# Mutating a nanobody against the molybdopterin synthase sulfur carrier subunit

The target was the sulfur carrier subunit of molybdopterin synthase from Glomeromycetes, or possibly one domain of it. The site combined hydrophobic strand residues, a helix end, an acidic loop and a proline-containing tail.

Target sequence: MSKEITILYFATARDATNVSSEKISLPSQSMSMSLKDLTDLLKKRHEKLVPVLETSLYAINMEYVECDYQSILVKEGDEVAIIPPVSGG

Starting nanobody: EVQLVESGGGLVKPGGSLRLSCAASGFTFEVFPSAWFRQAPGKEREFVSKIYRSGSTYYADSVKGRFTISRDNAKNSLYLQMNSLRAEDTAVYYCARWELYGYIAYLIWGQGTLVTVSS

The predicted pose of the binder on its target:
Amino acid sequence: MSKEITILYFATARDATNVSSEKISLPSQSMSMSLKDLTDLLKKRHEKLVPVLETSLYAINMEYVECDYQSILVKEGDEVAIIPPVSGG
Amino acid sequence: EVQLVESGGGLVKPGGSLRLSCAASGFTFEVFPSAWFRQAPGKEREFVSKIYRSGSTYYADSVKGRFTISRDNAKNSLYLQMNSLRAEDTAVYYCARWELYGYIAYLIWGQGTLVTVSS
Repeated sequence: MSKEITILYFATARDATNVSSEKISLPSQSMSMSLKDLTDLLKKRHEKLVPVLETSLYAINMEYVECDYQSILVKEGDEVAIIPPVSGG
Repeated sequence: EVQLVESGGGLVKPGGSLRLSCAASGFTFEVFPSAWFRQAPGKEREFVSKIYRSGSTYYADSVKGRFTISRDNAKNSLYLQMNSLRAEDTAVYYCARWELYGYIAYLIWGQGTLVTVSS
């Protein structure tokens, strides 16, 4: 059983990564990682995602994150969606 | 009908302060994340600060420590306190809020209020 988190990329996040989804392995000694650490990892992996994330919302297992994400933990099997606002307003 | 109306912009000297207000109708700020953006002449609109439903806040690096976003749910209003203003803060400031439909998010914008920081 791999210790993985699934990332879903929507709208301009999909454009920035050129994929709609990605699997991220948890560190070998960890049951979870913070959303902040996940964000830092994604920025390193996808440089073009950096400006997109500042205006994006996160959803974990189809529930929008309703607070500053620095302390929120994601665990094995979680699905994390990155949802930038669509242009149009 | 959802509307956002900004006010409080004006001319201020460097080092000064301004407080921007945004009145909402057709929704309550308590339910949705909300934000301030700004757009300087000839530049793209840039993120300034956001406040989550929980009241948790986040700031762009360029304004952290100088600007404070807040929300008054009883008055259904969003605020941006701007201190230690600099010339580079000159911009039209926009109130915005996220509107969410599943994994689709839209920003609803106000008309903006001009802030000019100049000697």

All structures and binding effects here were computed, and none was measured. Numbering is sequential along each chain and follows no antibody scheme. Residues belong to the binder unless marked as the target's, and each mutant was compared with the baseline, the best design so far.

## CDR2 and CDR3 across the site

The first mutant had asparagine in place of Arg53, which formed a salt bridge with target Glu66, and tryptophan in place of Ser56, which touched target Cys67 and Asp68. Predicted binding was essentially unaffected, so the baseline stayed. The salt bridge and Ser54's main-chain hydrogen bond disappeared, perhaps offset by a new bond from Tyr52 to target Tyr69.

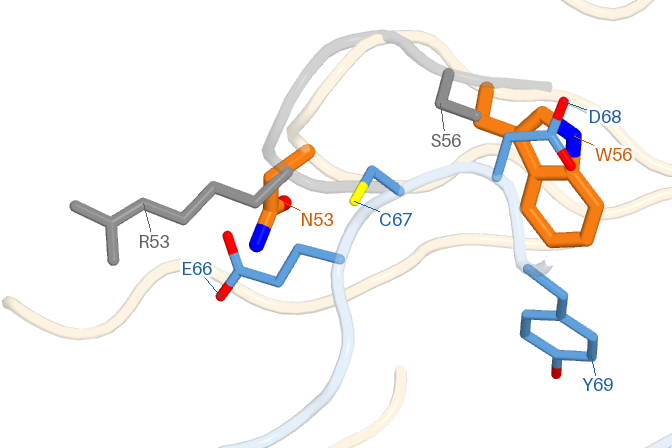
Asn53 and Trp56 near target Glu66 to Tyr69, with old side chains gray, new ones orange and target residues blue. In every panel, a dashed line is a polar contact in that particular model; the text counts only contacts that most of the models share.

Next came valine in place of Thr57, tyrosine in place of Trp98 and valine in place of Leu100. Thr57 had grazed target Asp68, the other two touched target Leu57, and Leu100 also reached target Tyr64. This produced tighter predicted binding and became the baseline. Tyr98 hydrogen-bonded to the target's Thr55 backbone and packed against its Thr55, Leu57 and Pro85, while Val100 kept only target Tyr64. Tyr98's wider reach may have helped, although it was not tested alone.

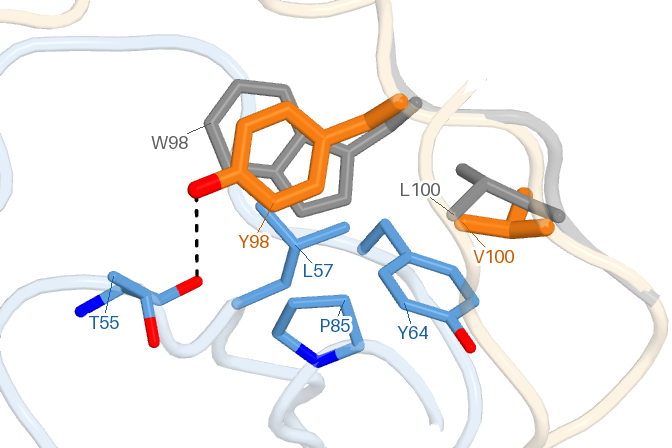
Tyr98 and Val100 with target Thr55, Leu57, Tyr64 and Pro85.

Arginine in place of Tyr52, isoleucine in place of Ser56 and tyrosine in place of Ile104 altered two contacts with the target's acidic loop and a residue that skimmed its tail. With these mutations, the nanobody was expected to bind worse. Arg52 bonded to that loop's backbone and Tyr104 met target Val86, but Ser54 lost its main-chain bond to target Glu66, suggesting a shifted CDR2.

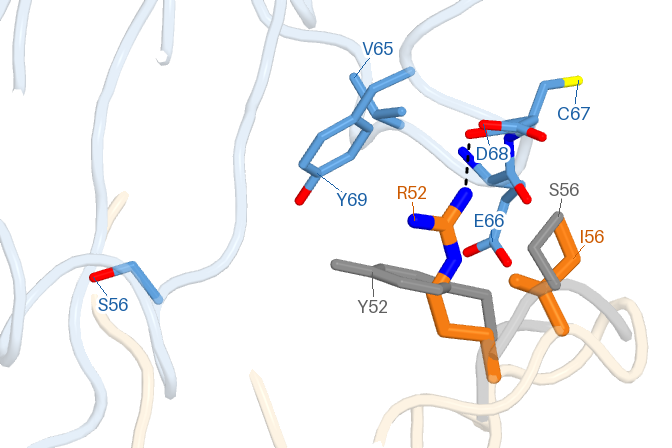
Arg52 and Ile56 along target Val65 to Tyr69.

Another mutant carried tyrosine in place of Ser54, threonine in place of Ser56 and tryptophan in place of Ala105. The originals bonded to the target backbone at Glu66, Asp68 and Val86, respectively. The predicted effect on affinity was severely detrimental. No reliable pose emerged, possibly because large rings could not fit where the backbones met.

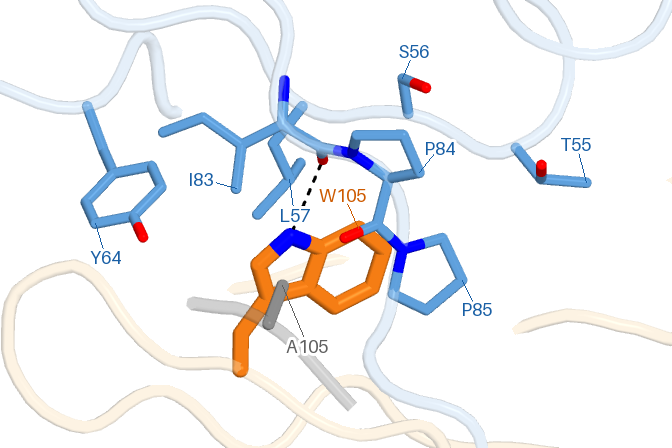
Trp105 with target Leu57, Tyr64 and Ile83 to Pro85.

## Around target Tyr64 and the acidic loop

Glutamine in place of Arg53, the salt-bridge partner of target Glu66, was paired with tyrosine in place of Val100, which touched target Tyr64. The bottom line was improved predicted binding, and both mutations were kept. Gln53 still lay against target Glu66, while Tyr100 spanned target Leu57 and Tyr64. The ring plausibly covered this hydrophobic patch better, though either mutation could have contributed.

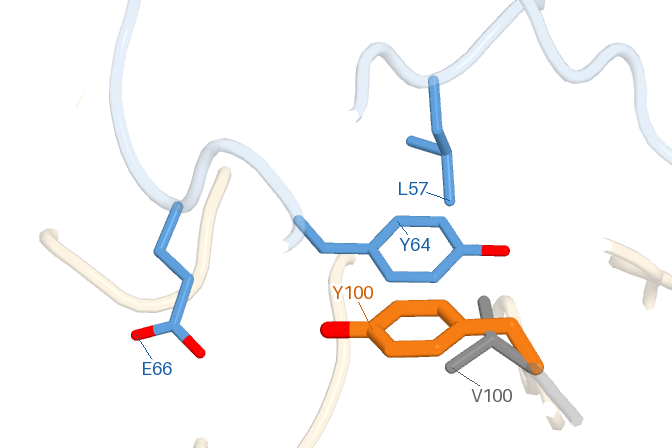
Tyr100 with target Leu57, Tyr64 and Glu66.

Those contacts changed again with tryptophan in place of Gln53 and glutamate in place of Tyr100. The short version: likely much worse binding. Trp53 only brushed target Glu66, Glu100 lost target Leu57, and Lys50 and Ser54 each lost a bond to the target backbone. A carboxylate probably suited neither the hydrophobic patch nor the nearby acids.

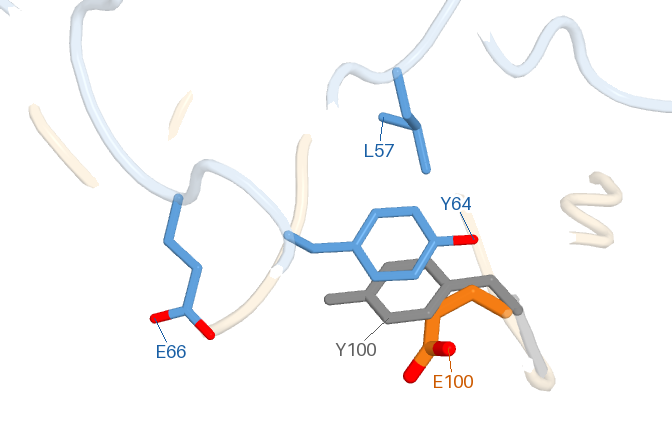
Glu100 with target Leu57, Tyr64 and Glu66.

Glutamate in place of Tyr100 was also combined with serine in place of Pro33, which grazed target Leu57, and aspartate in place of Ser56, beside target Asp68. Predicted binding suffered greatly. The complex could not be modelled with confidence, so repulsion between acids remained only a reasonable guess.

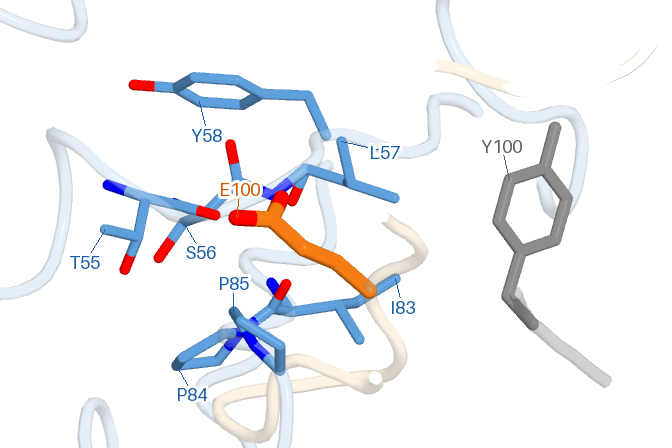
Glu100 in the mutant laid onto the baseline's pose, with target Thr55 to Tyr58 and Ile83 to Pro85.

A related mutant put glutamate in place of both Ser56, which touched target Cys67 and Asp68, and Tyr100, which covered target Leu57 and Tyr64. It produced weaker computed binding. Glu56 kept the backbone bond to target Asp68, but the pair no longer reached target Cys67 or Leu57. Lost packing and added negative charge may both have mattered.

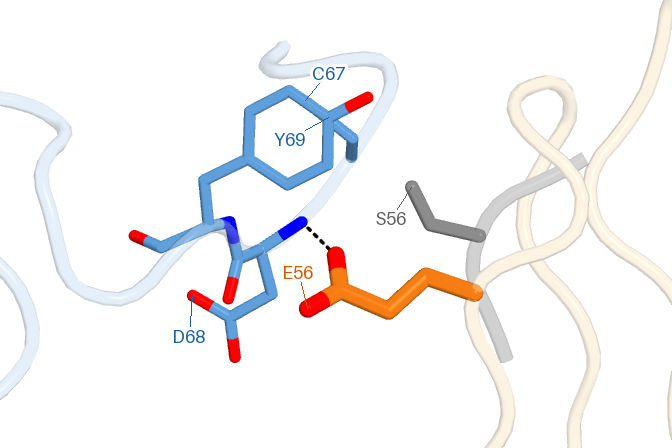
Glu56 beside target Cys67, Asp68 and Tyr69.

Then came arginine in place of Pro33, at the edge of target Leu57, and isoleucine in place of Ser54, bonded to target Glu66. This nanobody was predicted to bind worse. Arg33 bonded to the backbone of target Ser56 and Val65, but Ile54 made none of serine's hydrogen bonds and Tyr52 lost packing, apparently a poor trade.

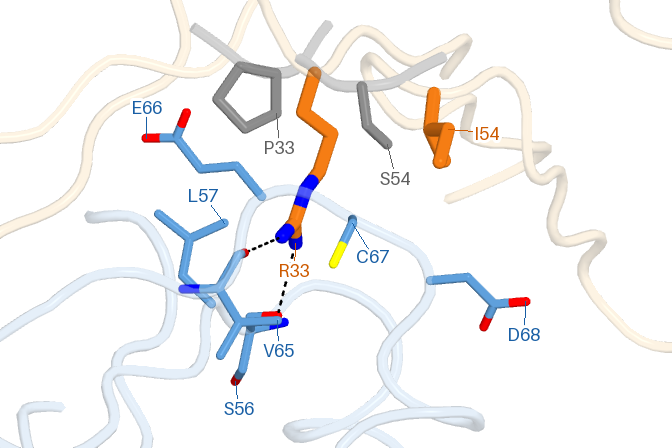
Arg33 and Ile54 with target Ser56, Leu57 and Val65 to Asp68.

Arginine in place of Gln53 and leucine in place of Tyr100 restored the starting residues against target Glu66, Leu57 and Tyr64. The expected effect on affinity was detrimental. The salt bridge returned and Leu100 touched both of tyrosine's partners, but Ser54 lost its main-chain bond. The charge pair seemingly could not make up for the other changes.

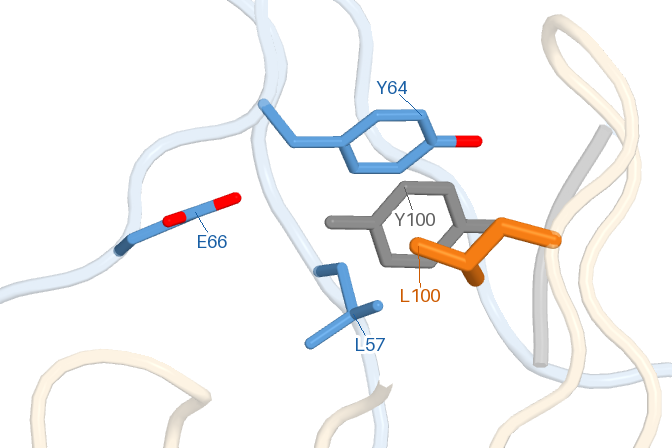
Leu100 with target Leu57, Tyr64 and Glu66.

## The target's tail, strands and Tyr69

Threonine went in place of both Val57, which grazed target Asp68, and Tyr106, which skimmed target Pro85 and Val86. Overall, predicted binding was about the same, and the baseline stood. Thr57 made no steady contact and Thr106 stayed marginal, suggesting peripheral positions, although Gln53 gained a hydrogen bond to target Glu66.

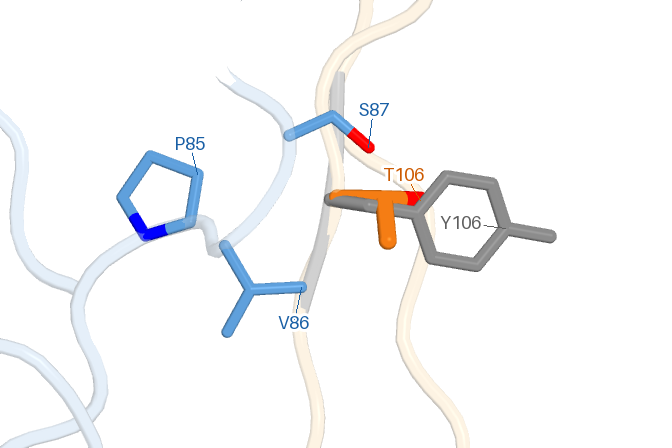
Thr106 near target Pro85, Val86 and Ser87.

The next mutant had leucine in place of Pro33, arginine in place of Tyr58 and valine in place of Tyr103. Pro33 had brushed target Leu57, Tyr58 touched target Glu54, and Tyr103 covered target Phe10, Met62, Ala81 and Ile83. In short, predicted binding was far worse. Arg58 formed a salt bridge with target Asp68, but Val103 fell short of target Ala81 and Ile83. Uncovering that hydrophobic surface was probably part of the cost.

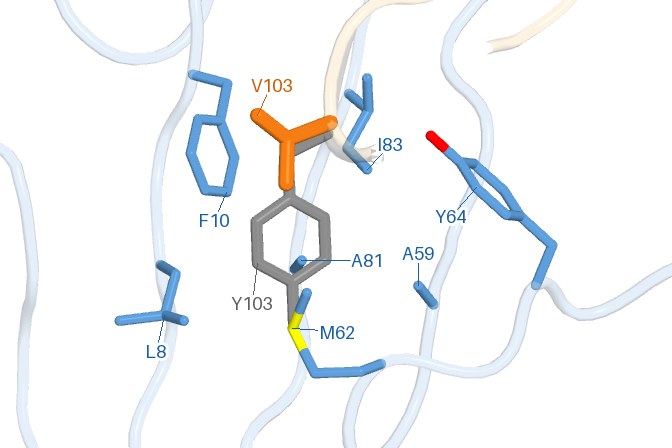
Val103 with target Phe10, Met62, Ala81 and Ile83.

Leucine in place of Tyr52, which lay along target Glu66 to Asp68, came with threonine in place of Tyr106, beside the target's tail. Modelled binding improved, making this the baseline. Leu52 packed against target Glu66 and Tyr69, Lys50 and Tyr58 gained hydrogen bonds to target Tyr69, and Tyr58 also bonded to target Asp68. Thr106 remained marginal, so the likelier explanation was that the smaller leucine let its neighbors settle against the target.

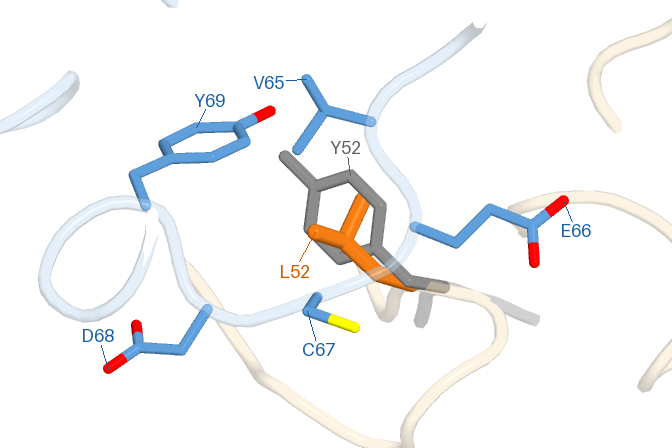
Leu52 along target Val65 to Tyr69.

## From the target's helix end to its acidic loop

Tryptophan in place of Gln53, aspartate in place of Ser54 and leucine in place of Tyr98 changed two partners of target Glu66 and one of target Thr55, Leu57 and Pro85. The result was much weaker predicted binding. With no trustworthy pose, contacts could not explain it.

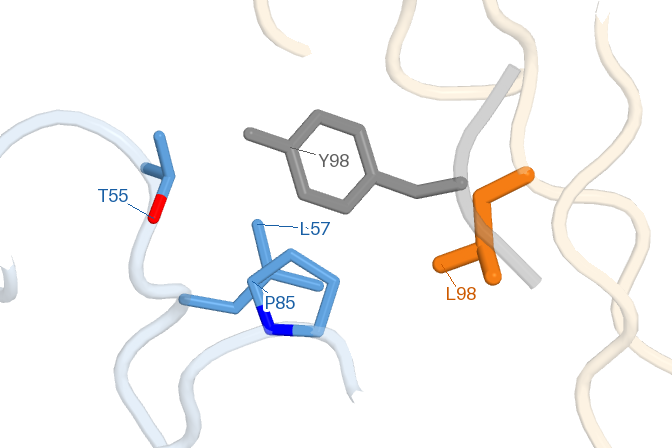
Leu98 in the mutant laid onto the baseline's pose, with target Thr55, Leu57 and Pro85.

Phenylalanine in place of Ser54 and tryptophan in place of Tyr98 replaced residues bonded to the target backbone at Glu66 and Thr55. This mutant was expected to bind far worse. Both kept a backbone bond, but Phe54 lacked serine's additional bond and Trp98 missed target Pro85. These modest losses only partly explained so large a drop.

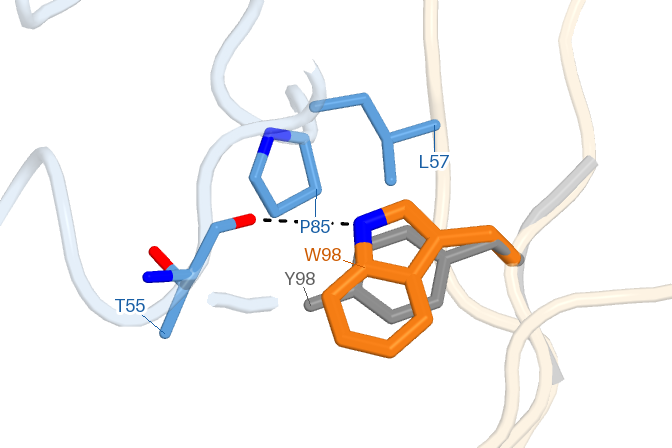
Trp98 with target Thr55, Leu57 and Pro85.

Tyrosine in place of Leu52, leucine in place of Tyr100 and threonine in place of Ile104 followed. Leu52 had touched target Glu66 and Tyr69, Tyr100 covered target Leu57 and Tyr64, and Ile104 made only glancing contact. The computed effect on affinity was detrimental. Leu100 and Thr104 kept their predecessors' partners, but the hydrogen bonds around target Tyr69 vanished, consistent with their depending on Leu52.

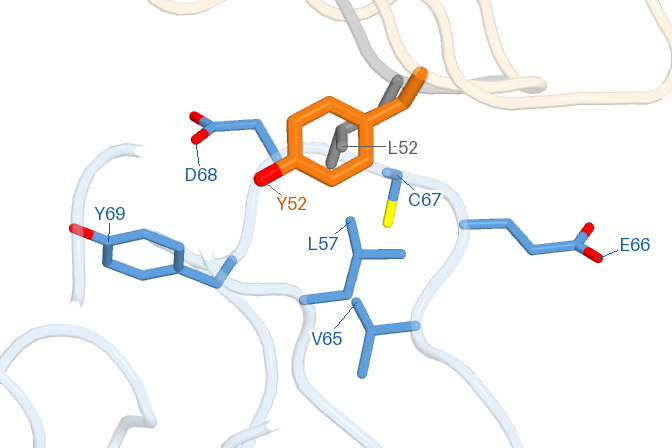
Tyr52 with target Leu57 and Val65 to Tyr69.

Tryptophan in place of Gln53, against target Glu66, was paired with glutamate in place of Tyr58, bonded to target Asp68 and Tyr69. The bottom line was far poorer predicted binding. No dependable pose was found; bulk at position 53 or an acid near target Asp68 could have been responsible.

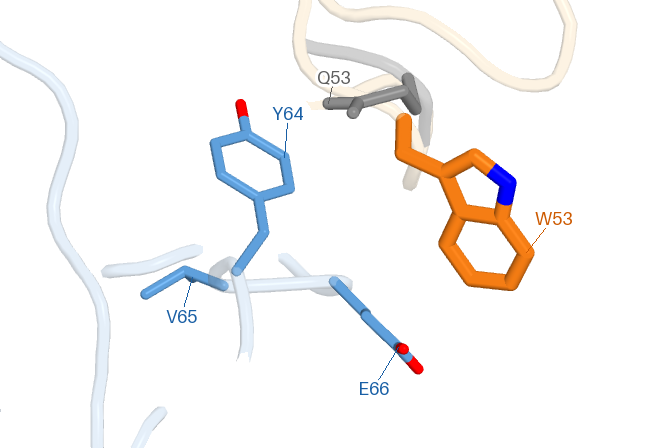
Trp53 near target Tyr64, Val65 and Glu66.

## The whole interface

The best design carried Leu52, Gln53, Val57, Tyr98, Tyr100 and Thr106, and was predicted to bind far better than the start.

Final sequence: EVQLVESGGGLVKPGGSLRLSCAASGFTFEVFPSAWFRQAPGKEREFVSKILQSGSVYYADSVKGRFTISRDNAKNSLYLQMNSLRAEDTAVYYCARYEYYGYIATLIWGQGTLVTVSS

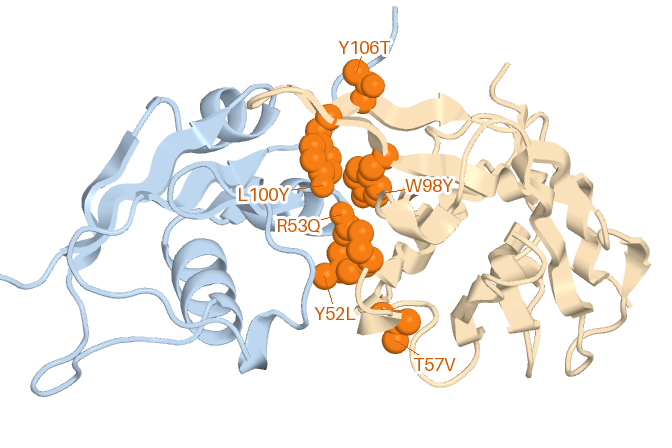
The final complex, target pale blue and binder pale orange, with side chains that differ from the start as orange spheres.

In CDR3, the predictions favored three tyrosines: Tyr98 at target Thr55 and Pro85, Tyr100 across target Leu57 and Tyr64, and Tyr103 over the hydrophobic strands. Beside them, the small Ala105 paired its backbone with target Val86. In CDR2, they favored serines at 54 and 56 for bonding to the acidic loop's backbone, glutamine at 53, and leucine at 52 alongside Lys50 and Tyr58 around target Tyr69. Positions 57 and 106 appeared tolerant.

Because mutations always came in groups, individual assignments remained inferences. Still, the predictions favored avoiding acids at binder positions 54, 56, 58 and 100, tryptophan at 53, bulk at 54 or 105, and a short side chain at 103. They generally preferred hydrophobic coverage and backbone hydrogen bonds to added salt bridges.